# Side-chain requirements of a nanobody against a plasmid stabilization protein

The target is a plasmid stabilization protein from Streptomycetaceae, or possibly one domain of it: MRYAIVWDEVAIDTAARFLKDDHDGLRQVMDAVDLLADNPRPDGTFEYGSPDLRRMHVGRHRVMYEITDNVLTIVVIHLGRLS

The starting binder is a nanobody, numbered sequentially along its chain: QVQLVESGGALVQPGGSLRLSCAASGFTSSNNPMRWYRQAPGKEREWVAYIISGNGKTTYEDSVKGRFTISRDDARNTVYLQMNSLKPEDTAVYYCAKRSVSGDPPNPLSWGQGTQVTVSS

Folding the sequences together gives this model.
């Protein structure tokens, strides 16, 4: 099964800003998010009381996302920076 | 027509509490993940809280976790943000939002007009 990746508008805007000042770090984020399409619940991600609402850490960035299995969709809700 | 109307913003002292409301029309809020954002003067709009459809699980930005609670009342088609232990840095215009179901890709958010929260002594 392969999931569609959809980004909330504000998360896209944040990604564009982060790409400008940390190109390699954001590239790693984009690669990790793309892998969710084939494996939405990888080991090492954090659940927020549901297997469908998760956080993934990629270097100094964190990605919060929701999985909706019945429509095979992942929504990237928020992109943050630990530092 | 999809409409989101925020209310409940006020001037409060540090340590105070407020409950914001987001009245939804033109869609069923319990069938749509709902979000709160805020924008302080001179800053980018930032995500605050998220509630999934269905079972109502929630997640929060780290700076508000433990102080803010997103919830909804299905009978009133309304989403709330309960804000406790307010700090001056919480001063912002608060917006609720949902993903647009009728837009072309990328899927934009539908926004309310915002409600002003000011935390000052």
């Amino acid at each position: 099964m392969r999931y569609a990746i959809v980004w909330d508008e504000v998360a896209i805007d944040t990604a564009a800003r982060f790409l400008k000042d940390d190109h390699d770090g954001l590239r790693q984020v984009m690669d990790a998010v793309d892998l969710l399409a084939d494996n939405p619940r990888p080991d090492g991600t954090f659940e927020y009381g549901s297997p469908d609402l998760r956080r993934m850490h990629v270097g100094r960035h964190r990605v919060m996302y929701e999985i909706t299995d019945n429509v095979l969709t992942i929504v990237v809700i928020h992109l943050g920076r630990l530092s | 027509q999809v409409q989101l109307v925020e209310s409940g913003g006020a001037l409060v002292q540090p340590g105070g509490s407020l409950r914001l409301s987001c009245a939804a029309s033109g869609f069923t809020s319990s069938n749509n993940p709902m979000r709160w954002y805020r924008q302080a003067p001179g800053k980018e709009r930032e995500w605050v809280a998220y509630i999934i459809s269905g079972n109502g699980k929630t997640t929060y930005e780290d700076s508000v976790k433990g102080r803010f609670t997103i919830s909804r009342d299905d009978a009133r088609n309304t989403v709330y943000l309960q804000m406790n232990s307010l700090k001056p840095e919480d001063t912002a215009v608060y917006y609720c939002a949902k993903r647009s179901v009728s837009g072309d890709p990328p899927n934009p958010l539908s926004w309310g007009q915002g409600t002003q929260v000011t935390v000052s002594s």

The target site combines strand residues, including Leu53, Met64, Glu66 and Ile77, with helical Glu9, Val10, Ile12 and Arg17. Loops contribute Asp8, Tyr48, Gly49, Ser50 and Asp52.

All structures here are modelled, and all effects on binding are predicted from them rather than measured. Each candidate is made from the best design so far, called the template.

## Ile52 to Glu

Binder Ile52, in CDR2, rests against target Leu53 and Glu66. With glutamate here, predicted affinity falls sharply, and the template stands. No reliable pose emerges. An acid near target Glu66 may be costly in this template, although no modelled contacts confirm this.

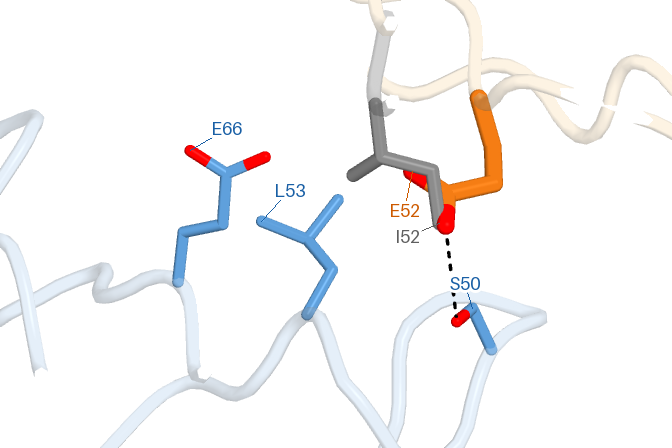
Ile52 to Glu, with the old side chain gray, the new one orange, and target Ser50, Leu53 and Glu66 blue. These views use one predicted model apiece and draw its polar contacts as dashes; a bond that most other predictions lack is treated as absent in the text.

## Arg35 to Tyr

In CDR1, Arg35 forms a salt bridge with target Asp8. Tyrosine brings a large fall in predicted affinity and is not kept. The candidate cannot be placed with confidence, plausibly because a neutral ring cannot replace the charge pair.

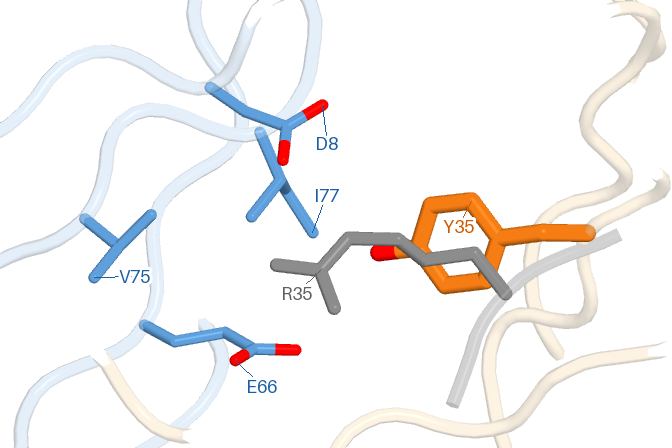
Arg35 to Tyr, beside target Asp8, Glu66, Val75 and Ile77.

## Lys57 to Gly

Lys57 of CDR2 lies against the target loop at Gly49 and Ser50. Predicted affinity rises greatly with glycine, and this candidate becomes the template. Gly57 only grazes that loop and target Leu53, while binder Trp111 gains contact with target Glu9. Removing the long side chain may relieve crowding or let CDR2 bend more comfortably.

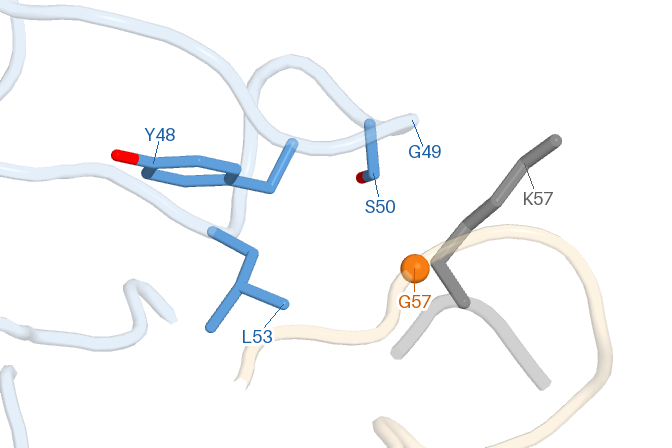
Lys57 to Gly, with target Tyr48, Gly49, Ser50 and Leu53.

## Thr59 to Ser

Binder Thr59, also in CDR2, contacts target Tyr48 and Leu53. When it becomes serine, predicted affinity falls steeply, so threonine stays. The resulting pose is uncertain. Serine keeps the hydroxyl but lacks the methyl group, which suggests that threonine's branched shape matters here.

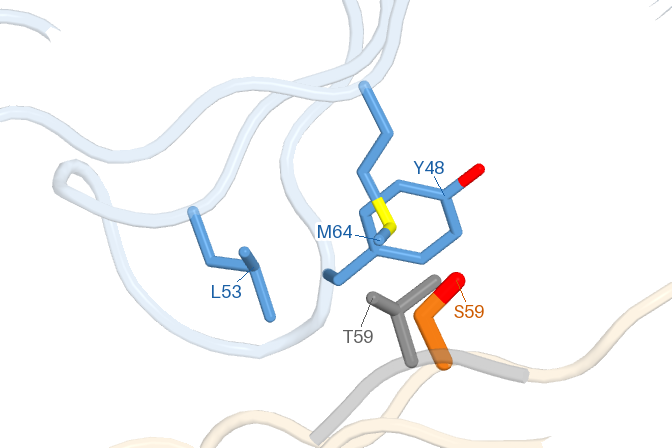
Thr59 to Ser, near target Tyr48, Leu53 and Met64.

## Leu109 to Arg

In CDR3, Leu109 packs against target Glu9 and shares a backbone hydrogen bond with it. Predicted affinity for the arginine candidate falls far below the template's. Arg109 makes no lasting contact, and although binder Arg99 pairs with target Glu66, binder Trp47 and Trp111 lose their packing on target Ile77 and Glu9, respectively. Fit appears to matter more here than opposite charge.

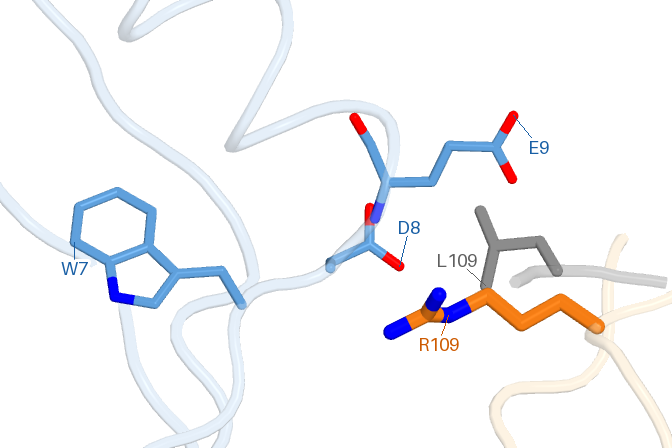
Leu109 to Arg, alongside target Trp7, Asp8 and Glu9.

## Thr59 to Ser and Leu109 to Phe

This candidate changes both Thr59, which touches target Tyr48 and Leu53, and Leu109, which meets target Glu9. Predicted affinity falls heavily, and neither change is retained. There is no dependable pose. Serine alone produces a large fall, so the pair says little about phenylalanine.

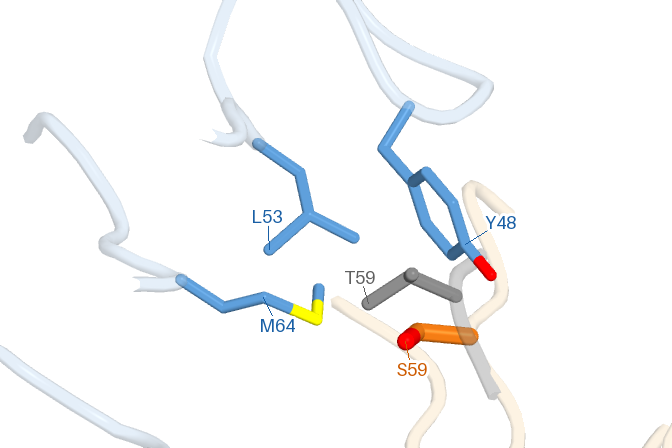
Thr59 to Ser in the paired candidate, with target Tyr48, Leu53 and Met64.

## Thr58 to Glu

The backbone of CDR2 Thr58 hydrogen-bonds to that of target Tyr48. With glutamate, predicted affinity rises, and Glu58 joins Gly57 in the template. The new residue only brushes target Tyr48 and Leu53, so its contacts do not explain the gain.

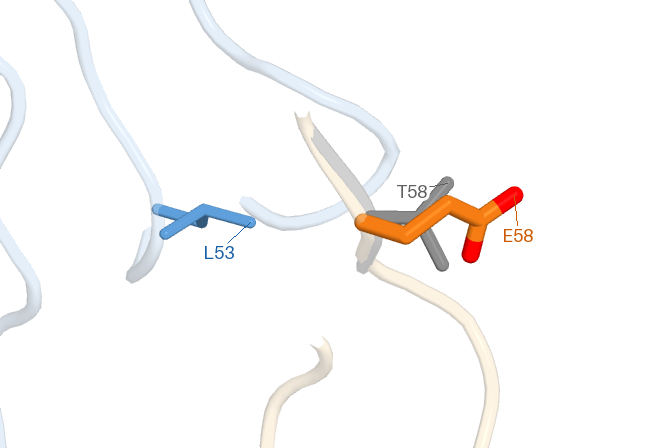
Thr58 to Glu, near target Leu53.

## Tyr50 to Phe

Tyr50 of CDR2 packs against target Leu53, Glu66 and Ile77 and hydrogen-bonds to Glu66. A large fall in predicted affinity follows the change, which is set aside. No convincing pose remains. Since phenylalanine lacks only the hydroxyl, the hydrogen bond is probably important.

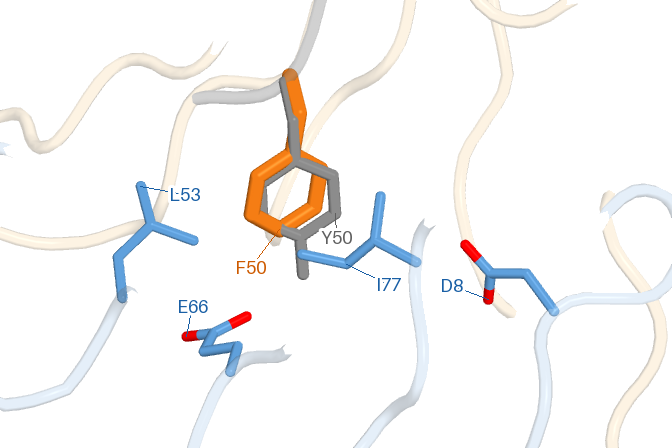
Tyr50 to Phe, laid onto the template's pose with target Asp8, Leu53, Glu66 and Ile77.

## Pro106 to Val

Binder Pro106, in CDR3, sits against target Ile12. Predicted affinity falls markedly with valine, and proline remains. The binding geometry is unresolved. Both residues are nonpolar, so the loss may reflect the way proline's ring constrains the loop.

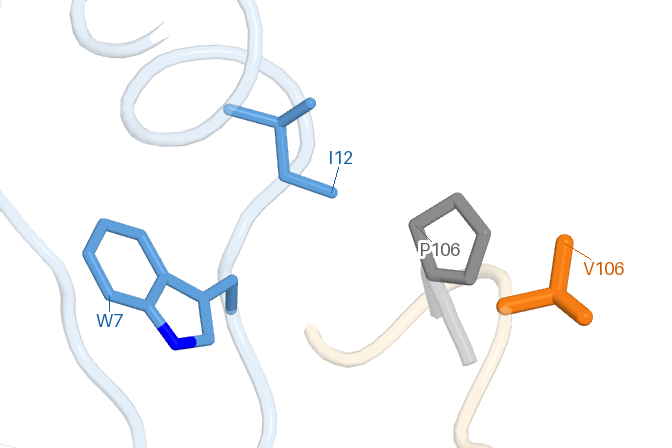
Pro106 to Val, beside target Trp7 and Ile12.

## Ile52 to Glu and Pro108 to Ile

In the template, Ile52 contacts target Leu53 and Glu66, while CDR3 Pro108 scarcely reaches target Glu9. Predicted affinity rises with the pair, and both changes are carried forward.

Binder Glu52 hydrogen-bonds to target Ser50 and packs against Leu53, despite lying near the target acids Asp52 and Glu66. Ile108 remains peripheral. Binder Thr59 trades packing on target Tyr48 for a hydrogen bond to its backbone and contact with Met64, and binder Glu61 gains a salt bridge to target Arg62. Glu52 alone is unfavorable in the starting design, so its effect seems to depend on Ile108, Gly57 or Glu58. Neither new change can be credited separately.

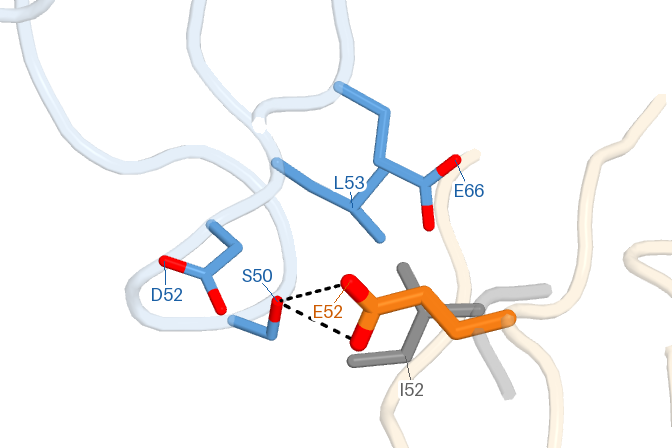
Ile52 to Glu, among target Ser50, Asp52, Leu53 and Glu66.

## Leu109 to Phe

Binder Leu109, with its packing and backbone hydrogen bond at target Glu9, now changes to phenylalanine alone. Predicted affinity falls substantially, and leucine is kept. No pose is well supported, but the result, like that for arginine, suggests poor tolerance of larger side chains.

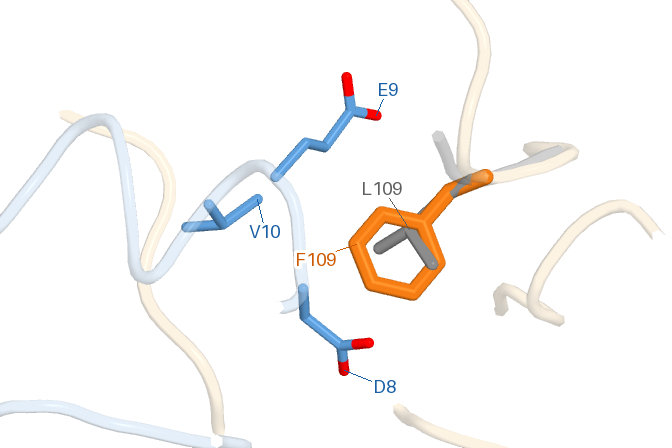
Leu109 to Phe, superimposed on the template's pose with target Asp8, Glu9 and Val10.

## Tyr50 to Gly and Asn107 to Trp

Binder Tyr50 spans target Leu53, Glu66 and Ile77. Asn107 of CDR3 contacts target Val6, packs against and hydrogen-bonds to Asp8, and pairs its backbone with target Trp7 and Glu9. Together the changes make predicted affinity fall sharply, and both are dropped.

Gly50 has no stable contact, and Trp107 lies against target Val6 and Val75 without asparagine's hydrogen bonds. The salt bridge from binder Arg35 to target Asp8 also disappears. Either change could be responsible.

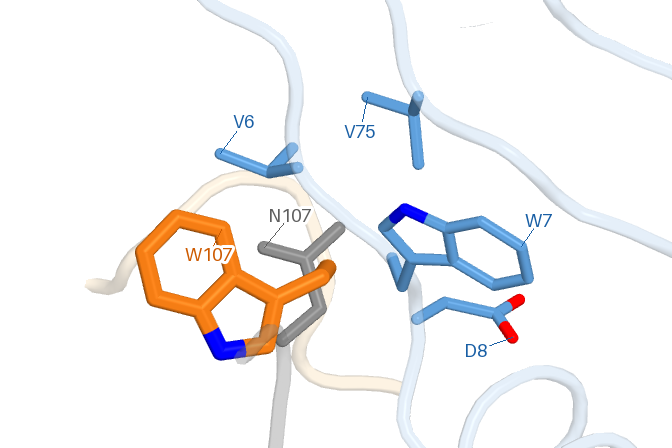
Asn107 to Trp, with target Val6, Trp7, Asp8 and Val75.

## Tyr50 to Ile

Isoleucine replaces the binder tyrosine that covers target Leu53 and Ile77 and bonds to Glu66. The fall in predicted affinity is large, leaving the template unchanged. The candidate finds no clear placement, and hydrophobic character alone seems insufficient here.

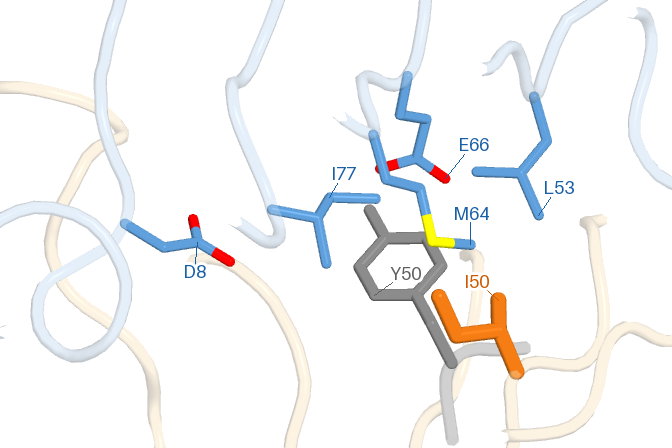
Tyr50 to Ile, among target Asp8, Leu53, Met64, Glu66 and Ile77.

## Asn107 to Arg

Binder Asn107 engages the target segment from Val6 to Glu9 through packing and hydrogen bonds. With arginine, predicted affinity falls a long way, so asparagine stays. Arg107 merely skims this segment and target Ile12. The longer side chain probably disturbs the close backbone pairing, and it forms no salt bridge with the nearby acids.

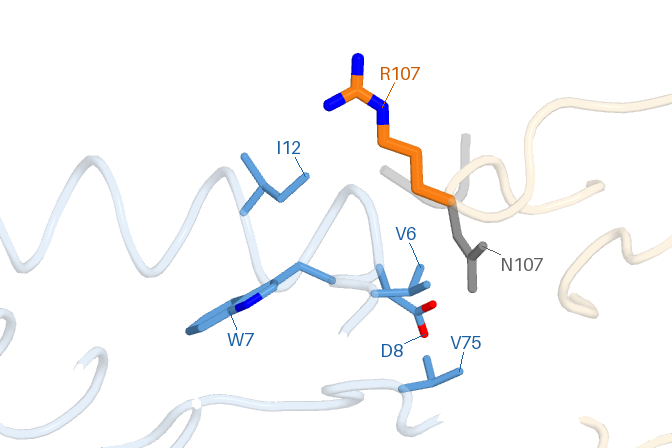
Asn107 to Arg, near target Val6, Trp7, Asp8, Ile12 and Val75.

## Tyr50 to Gly

This change removes the binder side chain that meets target Leu53, Glu66 and Ile77, leaving Asn107 intact. Predicted affinity falls steeply, and the template holds. No trustworthy pose is obtained. Glycine is thus enough for a large loss without Trp107, presumably because both ring and hydroxyl are gone.

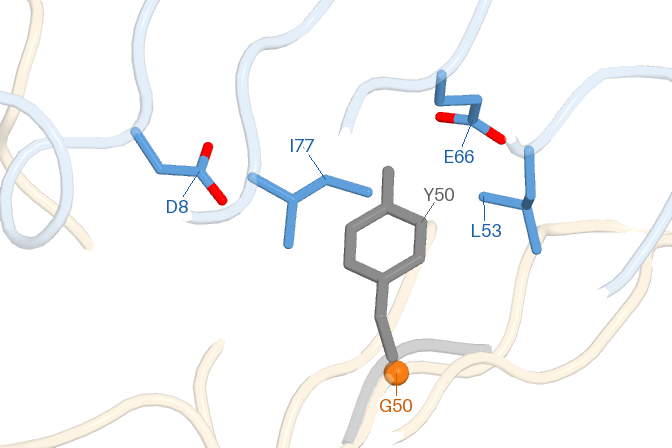
Tyr50 to Gly, overlaid on the template's pose with target Asp8, Leu53, Glu66 and Ile77.

## Pro33 to Lys and Glu58 to Leu

Pro33 of CDR1 lightly touches target Glu66, as binder Glu58 does target Gly49 and Leu53. Predicted affinity falls greatly, and the pair is not adopted. Lys33 forms a salt bridge with target Glu66, while Leu58 makes little contact. However, binder Tyr50 loses its packing on Glu66, and Thr59 its hydrogen bond to target Tyr48. The new bridge may come at the expense of existing contacts, though the two changes cannot be separated.

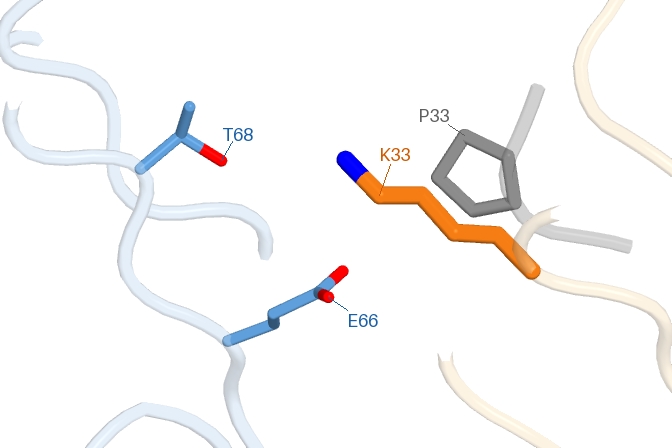
Pro33 to Lys, beside target Glu66 and Thr68.

## Thr59 to Trp

Binder Thr59 now bonds to the backbone of target Tyr48 and contacts Leu53 and Met64. Tryptophan causes a large fall in predicted affinity and is discarded. It keeps these contacts and adds packing on target Tyr48 and Arg54, but binder Trp47 loses target Ile77, and binder Asp62 its hydrogen bond to Tyr48. The bulky ring may displace its neighbors.

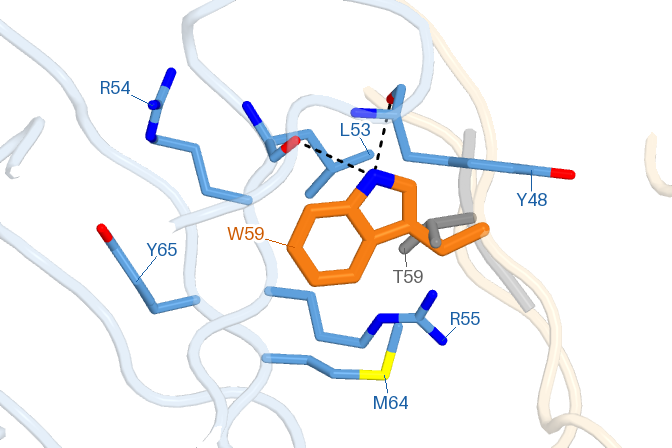
Thr59 to Trp, with target Tyr48, Leu53, Arg54, Arg55, Met64 and Tyr65.

## Tyr50 to Asp

Aspartate takes the place of binder Tyr50, which adjoins target Leu53, Glu66 and Ile77. Predicted affinity falls far, and tyrosine is retained. The pose is indeterminate. A short acid would be expected to lose the ring's packing and might repel target Glu66.

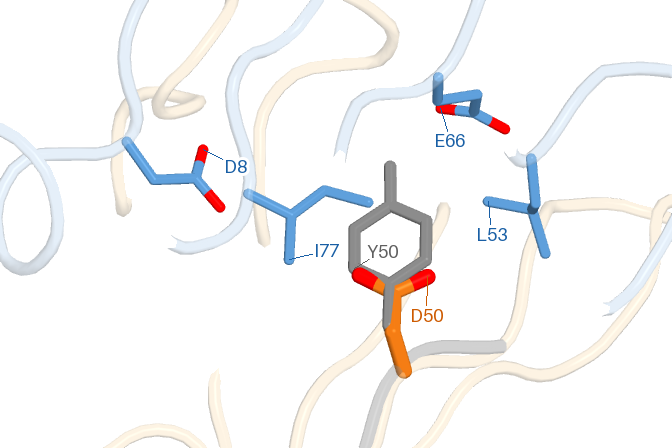
Tyr50 to Asp, placed on the template's pose with target Asp8, Leu53, Glu66 and Ile77.

## Tyr50 to Trp and Gly57 to Arg

Binder Tyr50 bonds to target Glu66 and packs around it, while Gly57 sits just at the edge of target Gly49, Ser50 and Leu53. With both replaced, predicted affinity falls heavily, and the template stands. Trp50 contacts target Leu53, Met64, Glu66 and Ile77 but lacks the hydrogen bond. Arg57 rests on target Gly49, and binder Glu52 loses its bond to Ser50. Lost hydrogen bonds and renewed crowding at the loop could each contribute.

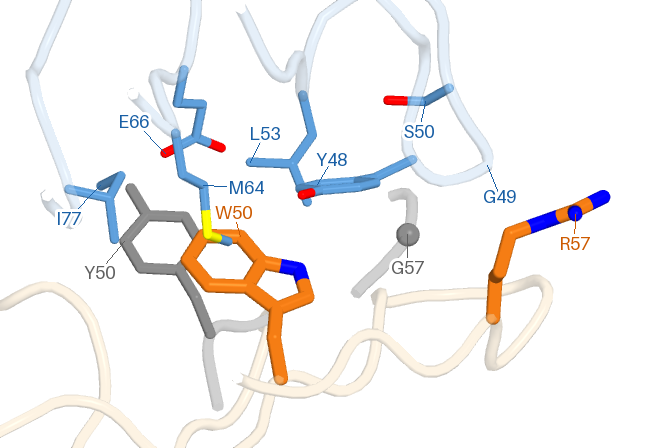
Tyr50 to Trp and Gly57 to Arg, with target Tyr48, Gly49, Ser50, Leu53, Met64, Glu66 and Ile77.

## The final design and what the target favors

The best design carries Ile52 to Glu, Lys57 to Gly, Thr58 to Glu and Pro108 to Ile. Its predicted affinity is far above that of the start, and its interface is modelled with confidence.

Its sequence is: QVQLVESGGALVQPGGSLRLSCAASGFTSSNNPMRWYRQAPGKEREWVAYIESGNGGETYEDSVKGRFTISRDDARNTVYLQMNSLKPEDTAVYYCAKRSVSGDPPNILSWGQGTQVTVSS

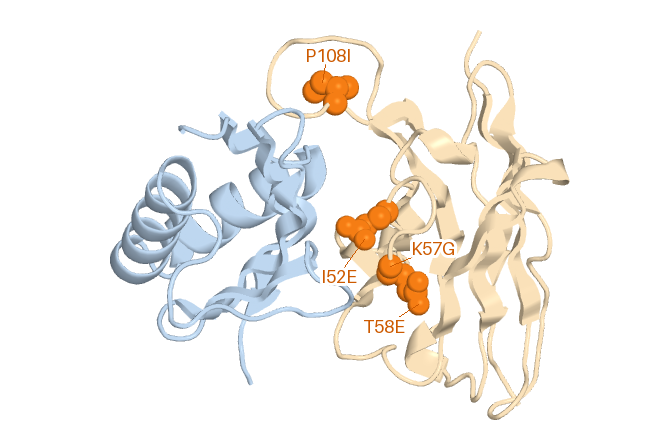
The final complex, with the target pale blue, the binder pale orange, and side chains that differ from the start as orange spheres.

The predictions favor tyrosine at binder position 50, offering a ring to target Leu53 and Ile77 and a hydroxyl to Glu66, and threonine at 59, where serine appears too small and tryptophan too large. Along the target's N-terminal segment, they favor binder Arg35 for its charge, Pro106 for its shape, Asn107 for its hydrogen bonds and Leu109 for moderate aliphatic bulk.

The framework also contributes, although these positions are not varied. Binder Trp47 covers target Met64, Ile77 and His78, and binder Tyr37 and Trp111 meet target Val10. Binder Glu44 pairs with target Arg17, and binder Glu61 and Asp62 with target Arg62.

Beside the target loop at Gly49 and Ser50, the clearest predicted preference is for glycine at binder position 57. Glu58 is also favored, whereas Glu52 and Ile108 are supported only together, on a template holding Gly57 and Glu58. The predictions disfavor replacing Tyr50, enlarging binder residues 59, 107 or 109, and adding bulk or salt bridges at the cost of existing hydrogen bonds and packing.